Q: The target is a Phage-Barnase-EndoU-ColicinE5/D-RelE like nuclease 3 domain-containing protein from Gammaproteobacteria.

Target sequence: MNVLLPGDVSHQVLNNKKTKNARVTNSKGTTSFGQIPKLNSQFPEAEVILKLGDPGFYDLKVKQLKGAFGLRHIWDKHRSEINAQDASDVVKFIENVIRGGAEVLIEYGKDPNKPIILESSSGMVIVELKRPQGEDPYYSIVTAYDRKSHPGTLMGTL

Starting minibinder: DESDFERFFRALLRELVRNGGSFEAYAAVDQALYEAFERLLRNSKSDDKATYEEYTRLRRELFRAFMREARERA

A model of the two together, with the target as the first chain:
Amino acid sequence: MNVLLPGDVSHQVLNNKKTKNARVTNSKGTTSFGQIPKLNSQFPEAEVILKLGDPGFYDLKVKQLKGAFGLRHIWDKHRSEINAQDASDVVKFIENVIRGGAEVLIEYGKDPNKPIILESSSGMVIVELKRPQGEDPYYSIVTAYDRKSHPGTLMGTL
Amino acid sequence: DESDFERFFRALLRELVRNGGSFEAYAAVDQALYEAFERLLRNSKSDDKATYEEYTRLRRELFRAFMREARERA
């Protein structure tokens, strides 16, 4: 498994699409950004993980951004909103949102694989449950941005 | 003085308890609270931050009530 420190993620690395499944550590050099408790039978207790990710591809046929997730997506789409100058700043923003007491929200009325929302006074982090064969499940960070009004049923706290 | 919004919220809490605090009741009441909040935001010309903070406080209070009811049924 490829693991990167935030300081080793240069602007060149942010702007390419290689090794999108590599994990980027928190500021302490570990891969977990926090633990989501068991919310129900569908959402187990598991760690929150940041991947290097992909800035995505805009599909002109459906007018939607597709395939965007992780550090590269947050950098590409939200860096000015969260005042990030480099990958380390993005990591710090995520840590500040998730820092103890973040609320865990689920949006109902959509696809059961719907993202889970982590919300605090510092902002929003959106995660998606991953269940790889032969590995423990984990929550992969899809995106992060400044605090906004957001629908969702509170299911727990970190 | 108690606002119309707070009176509405208390009615939601009573509905949750009346239905035994089931998850289905909680989800329905939670959606009703969110819809009231969104209506308030659309009609407000000021201080979206304060309105959002009040919604967040009430959402948290509703969750605690749900957890209390769920514990009593276990």

A: Every structure and outcome here comes from prediction, with no affinity measured.

Q: What does D30S+Y34F do? The binder's Asp30 hydrogen-bonds to and packs against the target's Thr153, while Tyr34 rests on the target's His150 and Pro151.

A: Computed binding goes up sharply, making this the running best. Ser30 and Phe34 keep the packing, though the bond to Thr153 goes. The binder's Arg60 gains packing on the target's Glu103, while its Glu38 and Tyr52 lose contacts with Ser149 and Arg147. Shedding a charge and a hydroxyl may make this surface easier to bury, but neither mutation is tested alone.

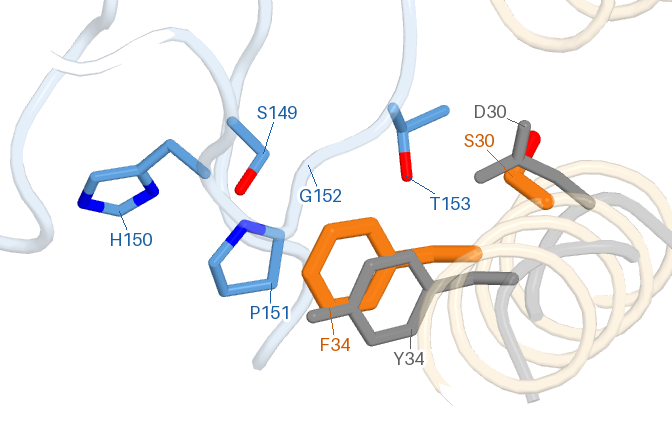
Y34F and D30S beside target residues Ser149 to Thr153, with old side chains gray, new ones orange and the target's residues blue. Each close-up shows one of several predicted models, with close polar atoms joined by dashes; the description keeps to bonds found in a majority of the models.

Q: And F37S+R59F+R60D? Binder Phe37 lies against target Ser149. Arg59 forms salt bridges with the target's Glu103 and Glu119 and packs on Leu105 and Leu154; Arg60 also pairs with Glu103.

A: Computed binding goes far down, and no reliable complex emerges. Phenylalanine cannot replace a salt bridge, and Asp60 would probably repel Glu103.

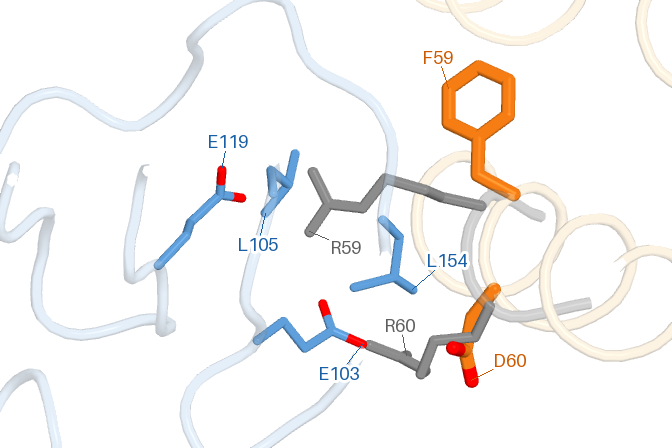
R59F and R60D, placed on the earlier pose, near target Glu103, Leu105, Glu119 and Leu154.

Q: What about Y26Q+R60K+F63Y? Binder Tyr26 packs on target Thr153 and hydrogen-bonds to the Leu154 backbone, Arg60 pairs with Glu103, and Phe63 covers Leu154 through Gly156.

A: There is a large drop in computed binding, with the binder's placement uncertain. Lysine keeps the charge, but Gln26 gives up a ring and Tyr63 brings a hydroxyl to a largely nonpolar patch. Any of the three could contribute.

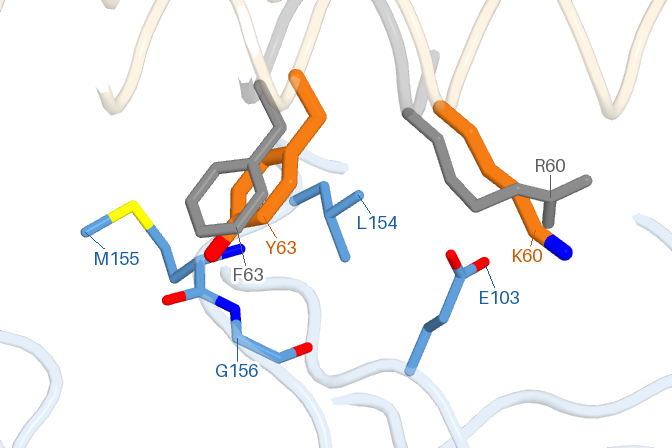
F63Y and R60K, placed on the earlier pose, near target Glu103, Leu154, Met155 and Gly156.

Q: How does F23E+F34W+R59L fare? Binder Phe23 touches target Tyr108 and Met155, Phe34 touches His150 and Pro151, and Arg59 bridges Glu103 and Glu119.

A: Computed binding falls steeply, leaving no trustworthy pose. The variant likely puts a charge against hydrophobic side chains while removing one that the target's glutamates need. Trp34 may also be too bulky.

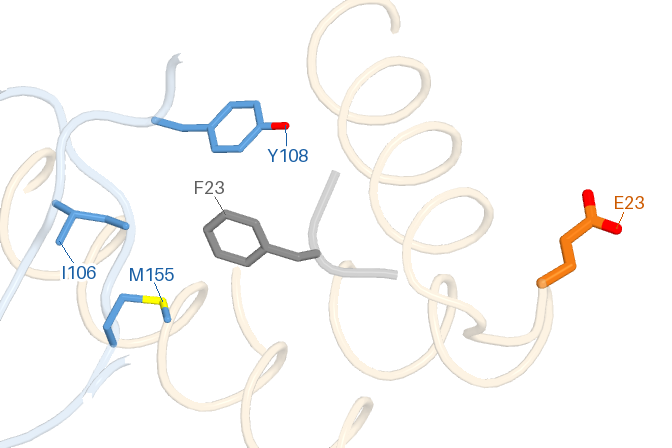
F23E, placed on the earlier pose, near target Ile106, Tyr108 and Met155.

Q: Take F23W+Y26V+A27S. Binder Phe23 and Ala27 both meet target Tyr108, Phe23 also meets Met155, and Tyr26 holds Thr153 and the Leu154 backbone.

A: Down goes computed binding, by a wide margin, and the docking is unresolved. Valine cannot make tyrosine's side-chain hydrogen bond, a plausible cost alongside extra bulk at 23 and polarity at 27.

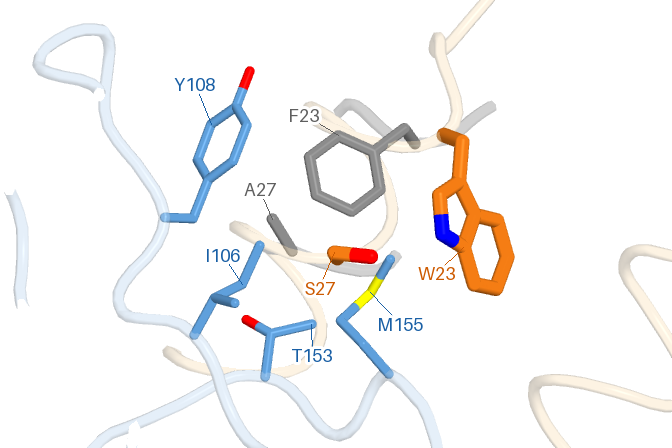
F23W and A27S, placed on the earlier pose, near target Ile106, Tyr108, Thr153 and Met155.

Q: What happens with F23Y+F34D+F63L? These binder phenylalanines cover, respectively, the target's Tyr108 and Met155, His150 and Pro151, and Leu154 through Gly156.

A: Computed binding goes down heavily, with no dependable arrangement of the chains. Three nonpolar contacts become more polar or smaller at once. Aspartate seems a particularly poor partner for the ring of Pro151.

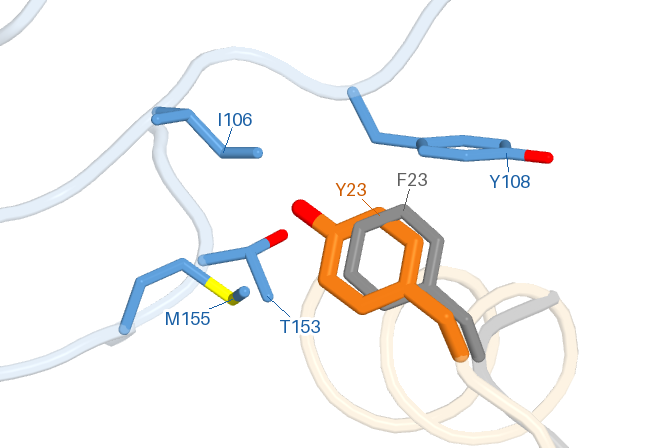
F23Y, placed on the earlier pose, near target Ile106, Tyr108, Thr153 and Met155.

Q: And E24L+S30G+Y52K? Binder Glu24 grazes target Tyr108, Ser30 sits on Thr153, and Tyr52 hydrogen-bonds to Glu119 while packing against it and Lys148.

A: The loss in computed binding is large, and the binder finds no clear position. Lys52 could pair with Glu119, but would trade a flat ring for a positive charge beside Lys148. Glycine may also loosen the binder's second helix.

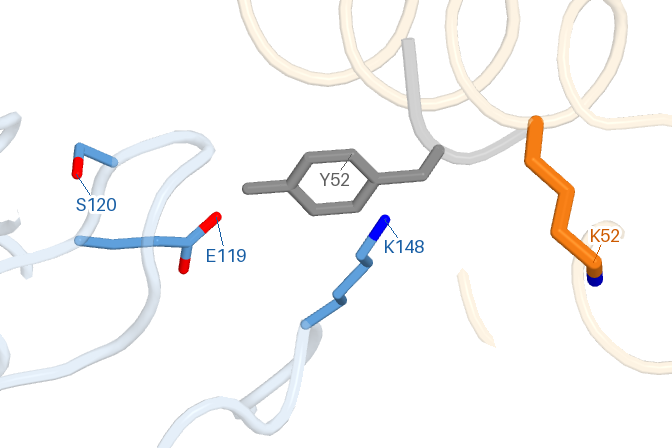
Y52K, placed on the earlier pose, near target Glu119, Ser120 and Lys148.

Q: What of F23Y+Y52W+R60F? Binder Phe23 contacts target Tyr108 and Met155, Tyr52 contacts Glu119 and Lys148, and Arg60 pairs with Glu103.

A: Computed binding drops a long way, without a credible complex. Aromatic rings probably cannot stand in for specific polar groups here: Trp52 lacks the hydroxyl that reaches Glu119, and Phe60 has no charge to offer Glu103.

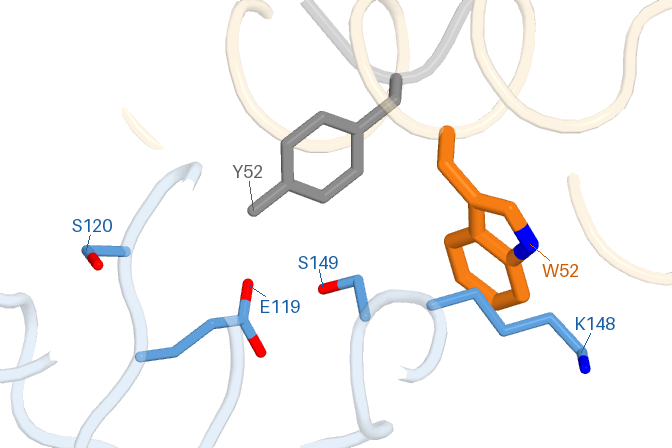
Y52W near target Glu119, Ser120, Lys148 and Ser149.

Q: How about Y52W+R60E, replacing the binder's hydroxyl at target Glu119 and its arginine at position 60, facing Glu103?

A: Computed binding again goes far down, and the pose is uncertain. Glu60 would set like charges together. Since Y52W comes with a change at 60 both times, its own effect stays unknown.

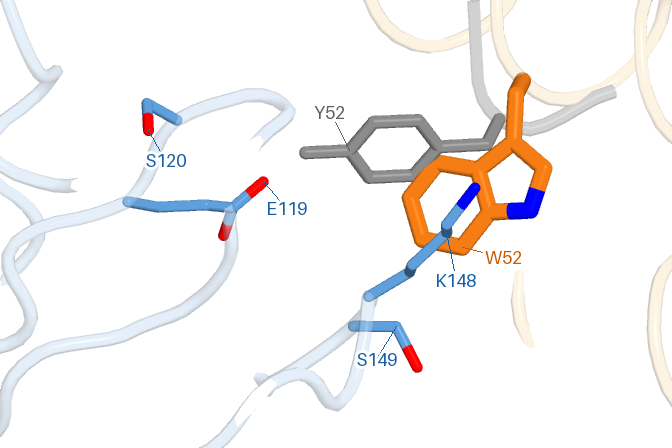
Y52W, placed on the earlier pose, near target Glu119, Ser120, Lys148 and Ser149.

Q: What does F23D+F63L give? Binder Phe23 leans on target Tyr108 and Met155, and Phe63 spans Leu154, Met155 and Gly156.

A: Computed binding goes down. Asp23 makes no lasting contact with the target, and Leu63 reaches only Leu154. Both let go of Met155, which suggests that covering this hydrophobic side chain matters.

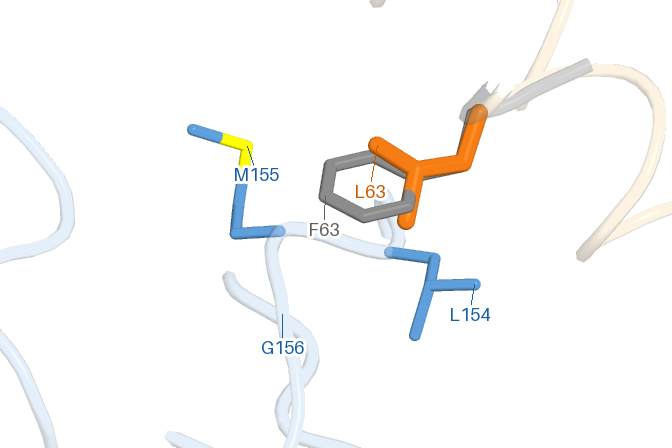
F63L near target Leu154, Met155 and Gly156.

Q: And F23L+A27V+F63W? Binder Phe23 and Phe63 share target Met155, with Phe63 also on Leu154 and Gly156, while Phe23 and Ala27 touch Tyr108.

A: Computed binding goes up, and these mutations join D30S+Y34F in the running best. Leu23 keeps Met155, Val27 packs on Tyr108, and Trp63 extends along the target strand to Thr157. Binder Tyr26 gains Met155, and Glu38 and Tyr52 recover their contacts with Ser149 and Arg147. The broader ring plausibly covers the strand better, though the credit belongs to the set.

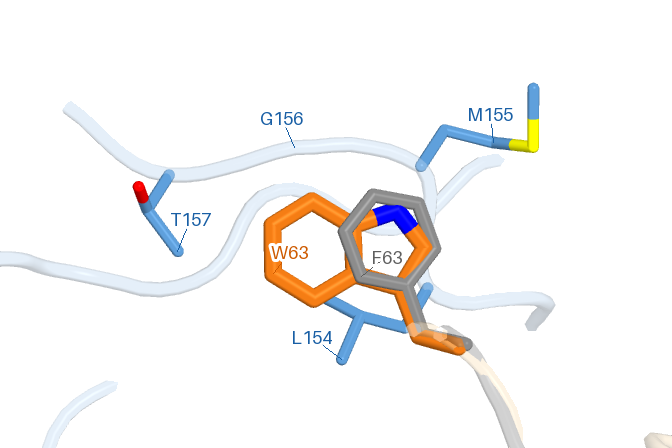
F63W near target residues Leu154 to Thr157.

Q: What follows from F34L+E38M+E53Q? In the running best, Phe34 covers target Ser149 through Pro151, Glu38 hydrogen-bonds to Ser149, and Glu53 forms a salt bridge with Arg147.

A: A large fall in computed binding. Leu34 touches only Pro151, and Met38 and Gln53 have no stable partners. Binder Phe37 leaves Ser149, and Tyr52 loses Arg147 and its bond to Glu119. New backbone hydrogen bonds, from binder Tyr55 to Gly152 and Arg59 to His150 and Gly152, apparently cannot make up for the looser hold on this target loop.

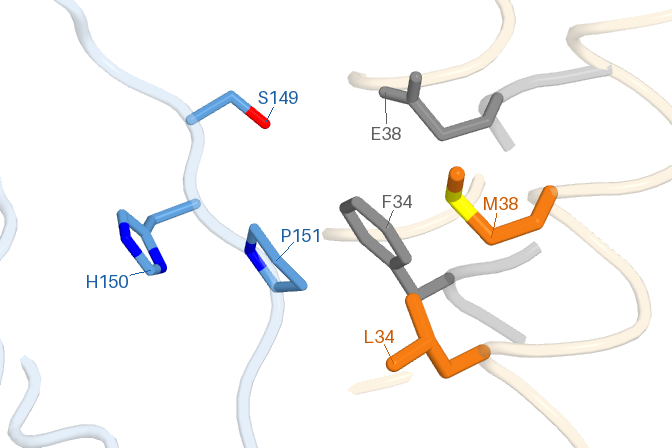
F34L and E38M near target Ser149, His150 and Pro151.

Q: Consider Y26F+T56P+R59S. Binder Tyr26 packs on target Thr153 and Met155 and bonds to the Leu154 backbone, Thr56 brushes Glu119 and Arg147, and Arg59 bridges Glu103 and Glu119.

A: Computed binding goes down steeply, with no convincing pose. The variant removes a hydrogen-bonding hydroxyl and a central charge, and proline probably distorts the binder's third helix.

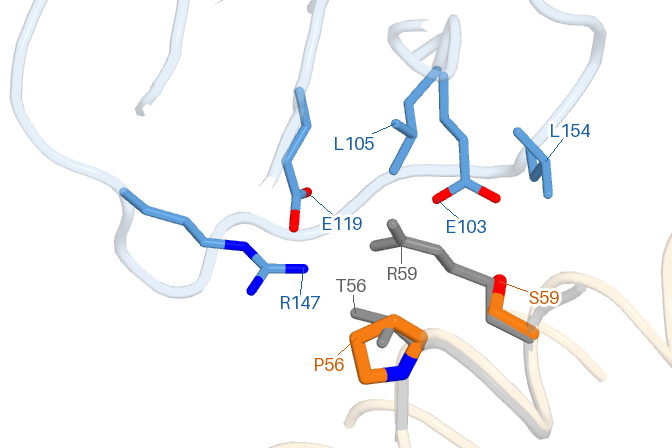
R59S and T56P, placed on the earlier pose, near target Glu103, Leu105, Glu119, Arg147 and Leu154.

Q: What about F34L+F37W+E38S? All three binder residues meet target Ser149, Glu38 through a hydrogen bond, and Phe34 also covers His150 and Pro151.

A: Computed binding declines. Leu34 again keeps only Pro151, while Trp37 and Ser38 do not consistently reach the target. Binder Tyr52 loses a bond to the Lys148 backbone, and Arg60 loses packing on Leu154. Leucine seems to cover too little of the loop, although it never appears without a mutation at 38.

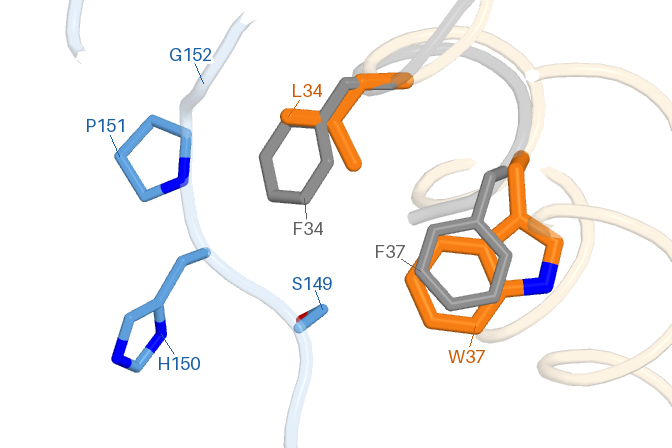
F34L and F37W near target residues Ser149 to Gly152.

Q: And F37N+E53T+Y55E? Binder Phe37 rests on target Ser149, Glu53 pairs with Arg147, and Tyr55 just skims Gly152.

A: Computed binding is far lower, and the complex is poorly defined. Threonine cannot keep the salt bridge, and replacing two rings with polar groups may also disturb packing between the binder's helices.

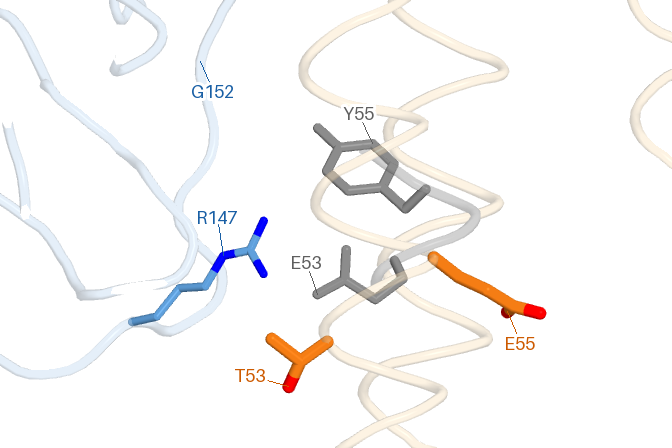
E53T and Y55E, placed on the earlier pose, near target Arg147 and Gly152.

Q: How does S30N+R59H do? Binder Ser30 sits against target Thr153, and Arg59 reaches Glu103 and Glu119 while lying on Leu105 and Leu154.

A: It sends computed binding sharply down, with no settled binding mode. Histidine is shorter and mostly neutral, so it is unlikely to bridge the glutamates. Asparagine may also crowd Thr153.

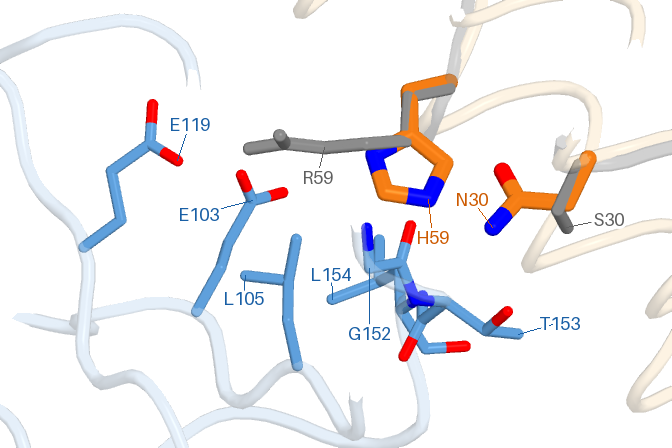
R59H and S30N, placed on the earlier pose, near target Glu103, Leu105, Glu119 and Gly152 to Leu154.

Q: What does F37Y+E54V+F66W do? Binder Phe37 packs on target Ser149, Glu54 has no regular target contact, and Phe66 only brushes Met155.

A: Computed binding goes up, so this becomes the running best. Trp66 packs on Met155, Tyr37 lightly touches Lys148 and Ser149, and Val54 stays off the target. Binder Leu23 and Tyr26 give up Met155, and Tyr52 leaves Arg147. Tryptophan may cover the methionine better, but these mixed changes do not fully explain the gain.

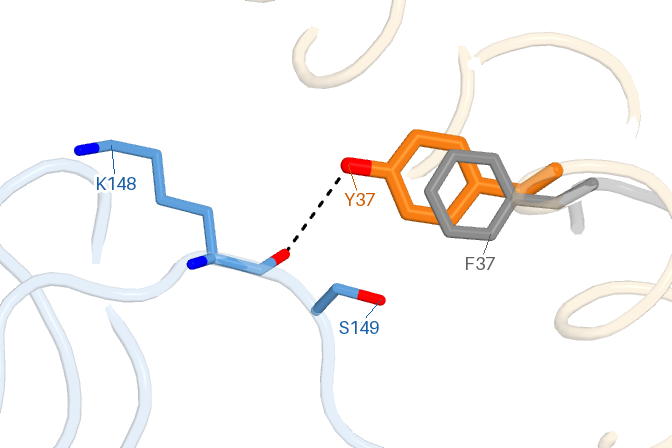
F37Y near target Lys148 and Ser149.

Q: Which design is best overall?

A: The one carrying F23L+A27V+D30S+Y34F+F37Y+E54V+F63W+F66W. Its computed binding is far above the start's, and its interface is predicted with confidence.

Final sequence: DESDFERFFRALLRELVRNGGSLEAYVAVSQALFEAYERLLRNSKSDDKATYEVYTRLRRELWRAWMREARERA

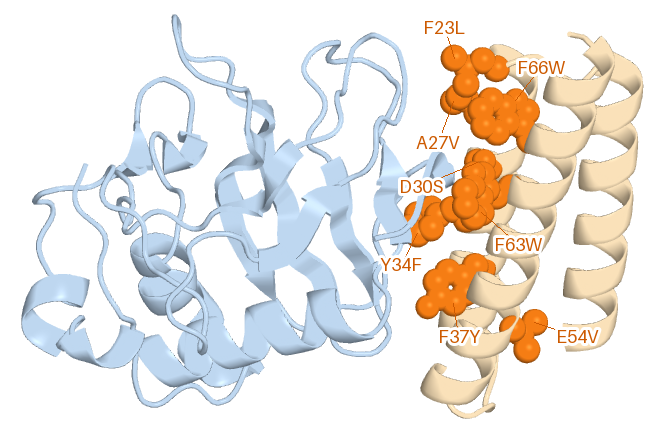
The whole final complex, with the target pale blue, the binder pale orange and side chains that differ from the start as orange spheres.

Q: What does this target want from a binder?

A: The predictions favor polar anchors beside broad nonpolar cover, with the caveat that every variant combines mutations. Binder Arg59 and Arg60 meet the target's acidic patch at Glu103 and Glu119. Tyr52 hydrogen-bonds to Glu119, and Tyr26 to the Leu154 backbone. Every variant replacing one of these residues has much lower computed binding.

For cover, they favor tryptophans at binder positions 63 and 66 over the target strand around Met155, valine at 27 against Tyr108, and a small serine at 30 against Thr153. The target's Ser149 to Pro151 loop suits Phe34, with Glu38 bonding to Ser149.

They disfavor variants with acidic residues at binder positions 23, 34 or 60, smaller side chains at 34 or 63, lost anchors, or glycine or proline within the contacting helices.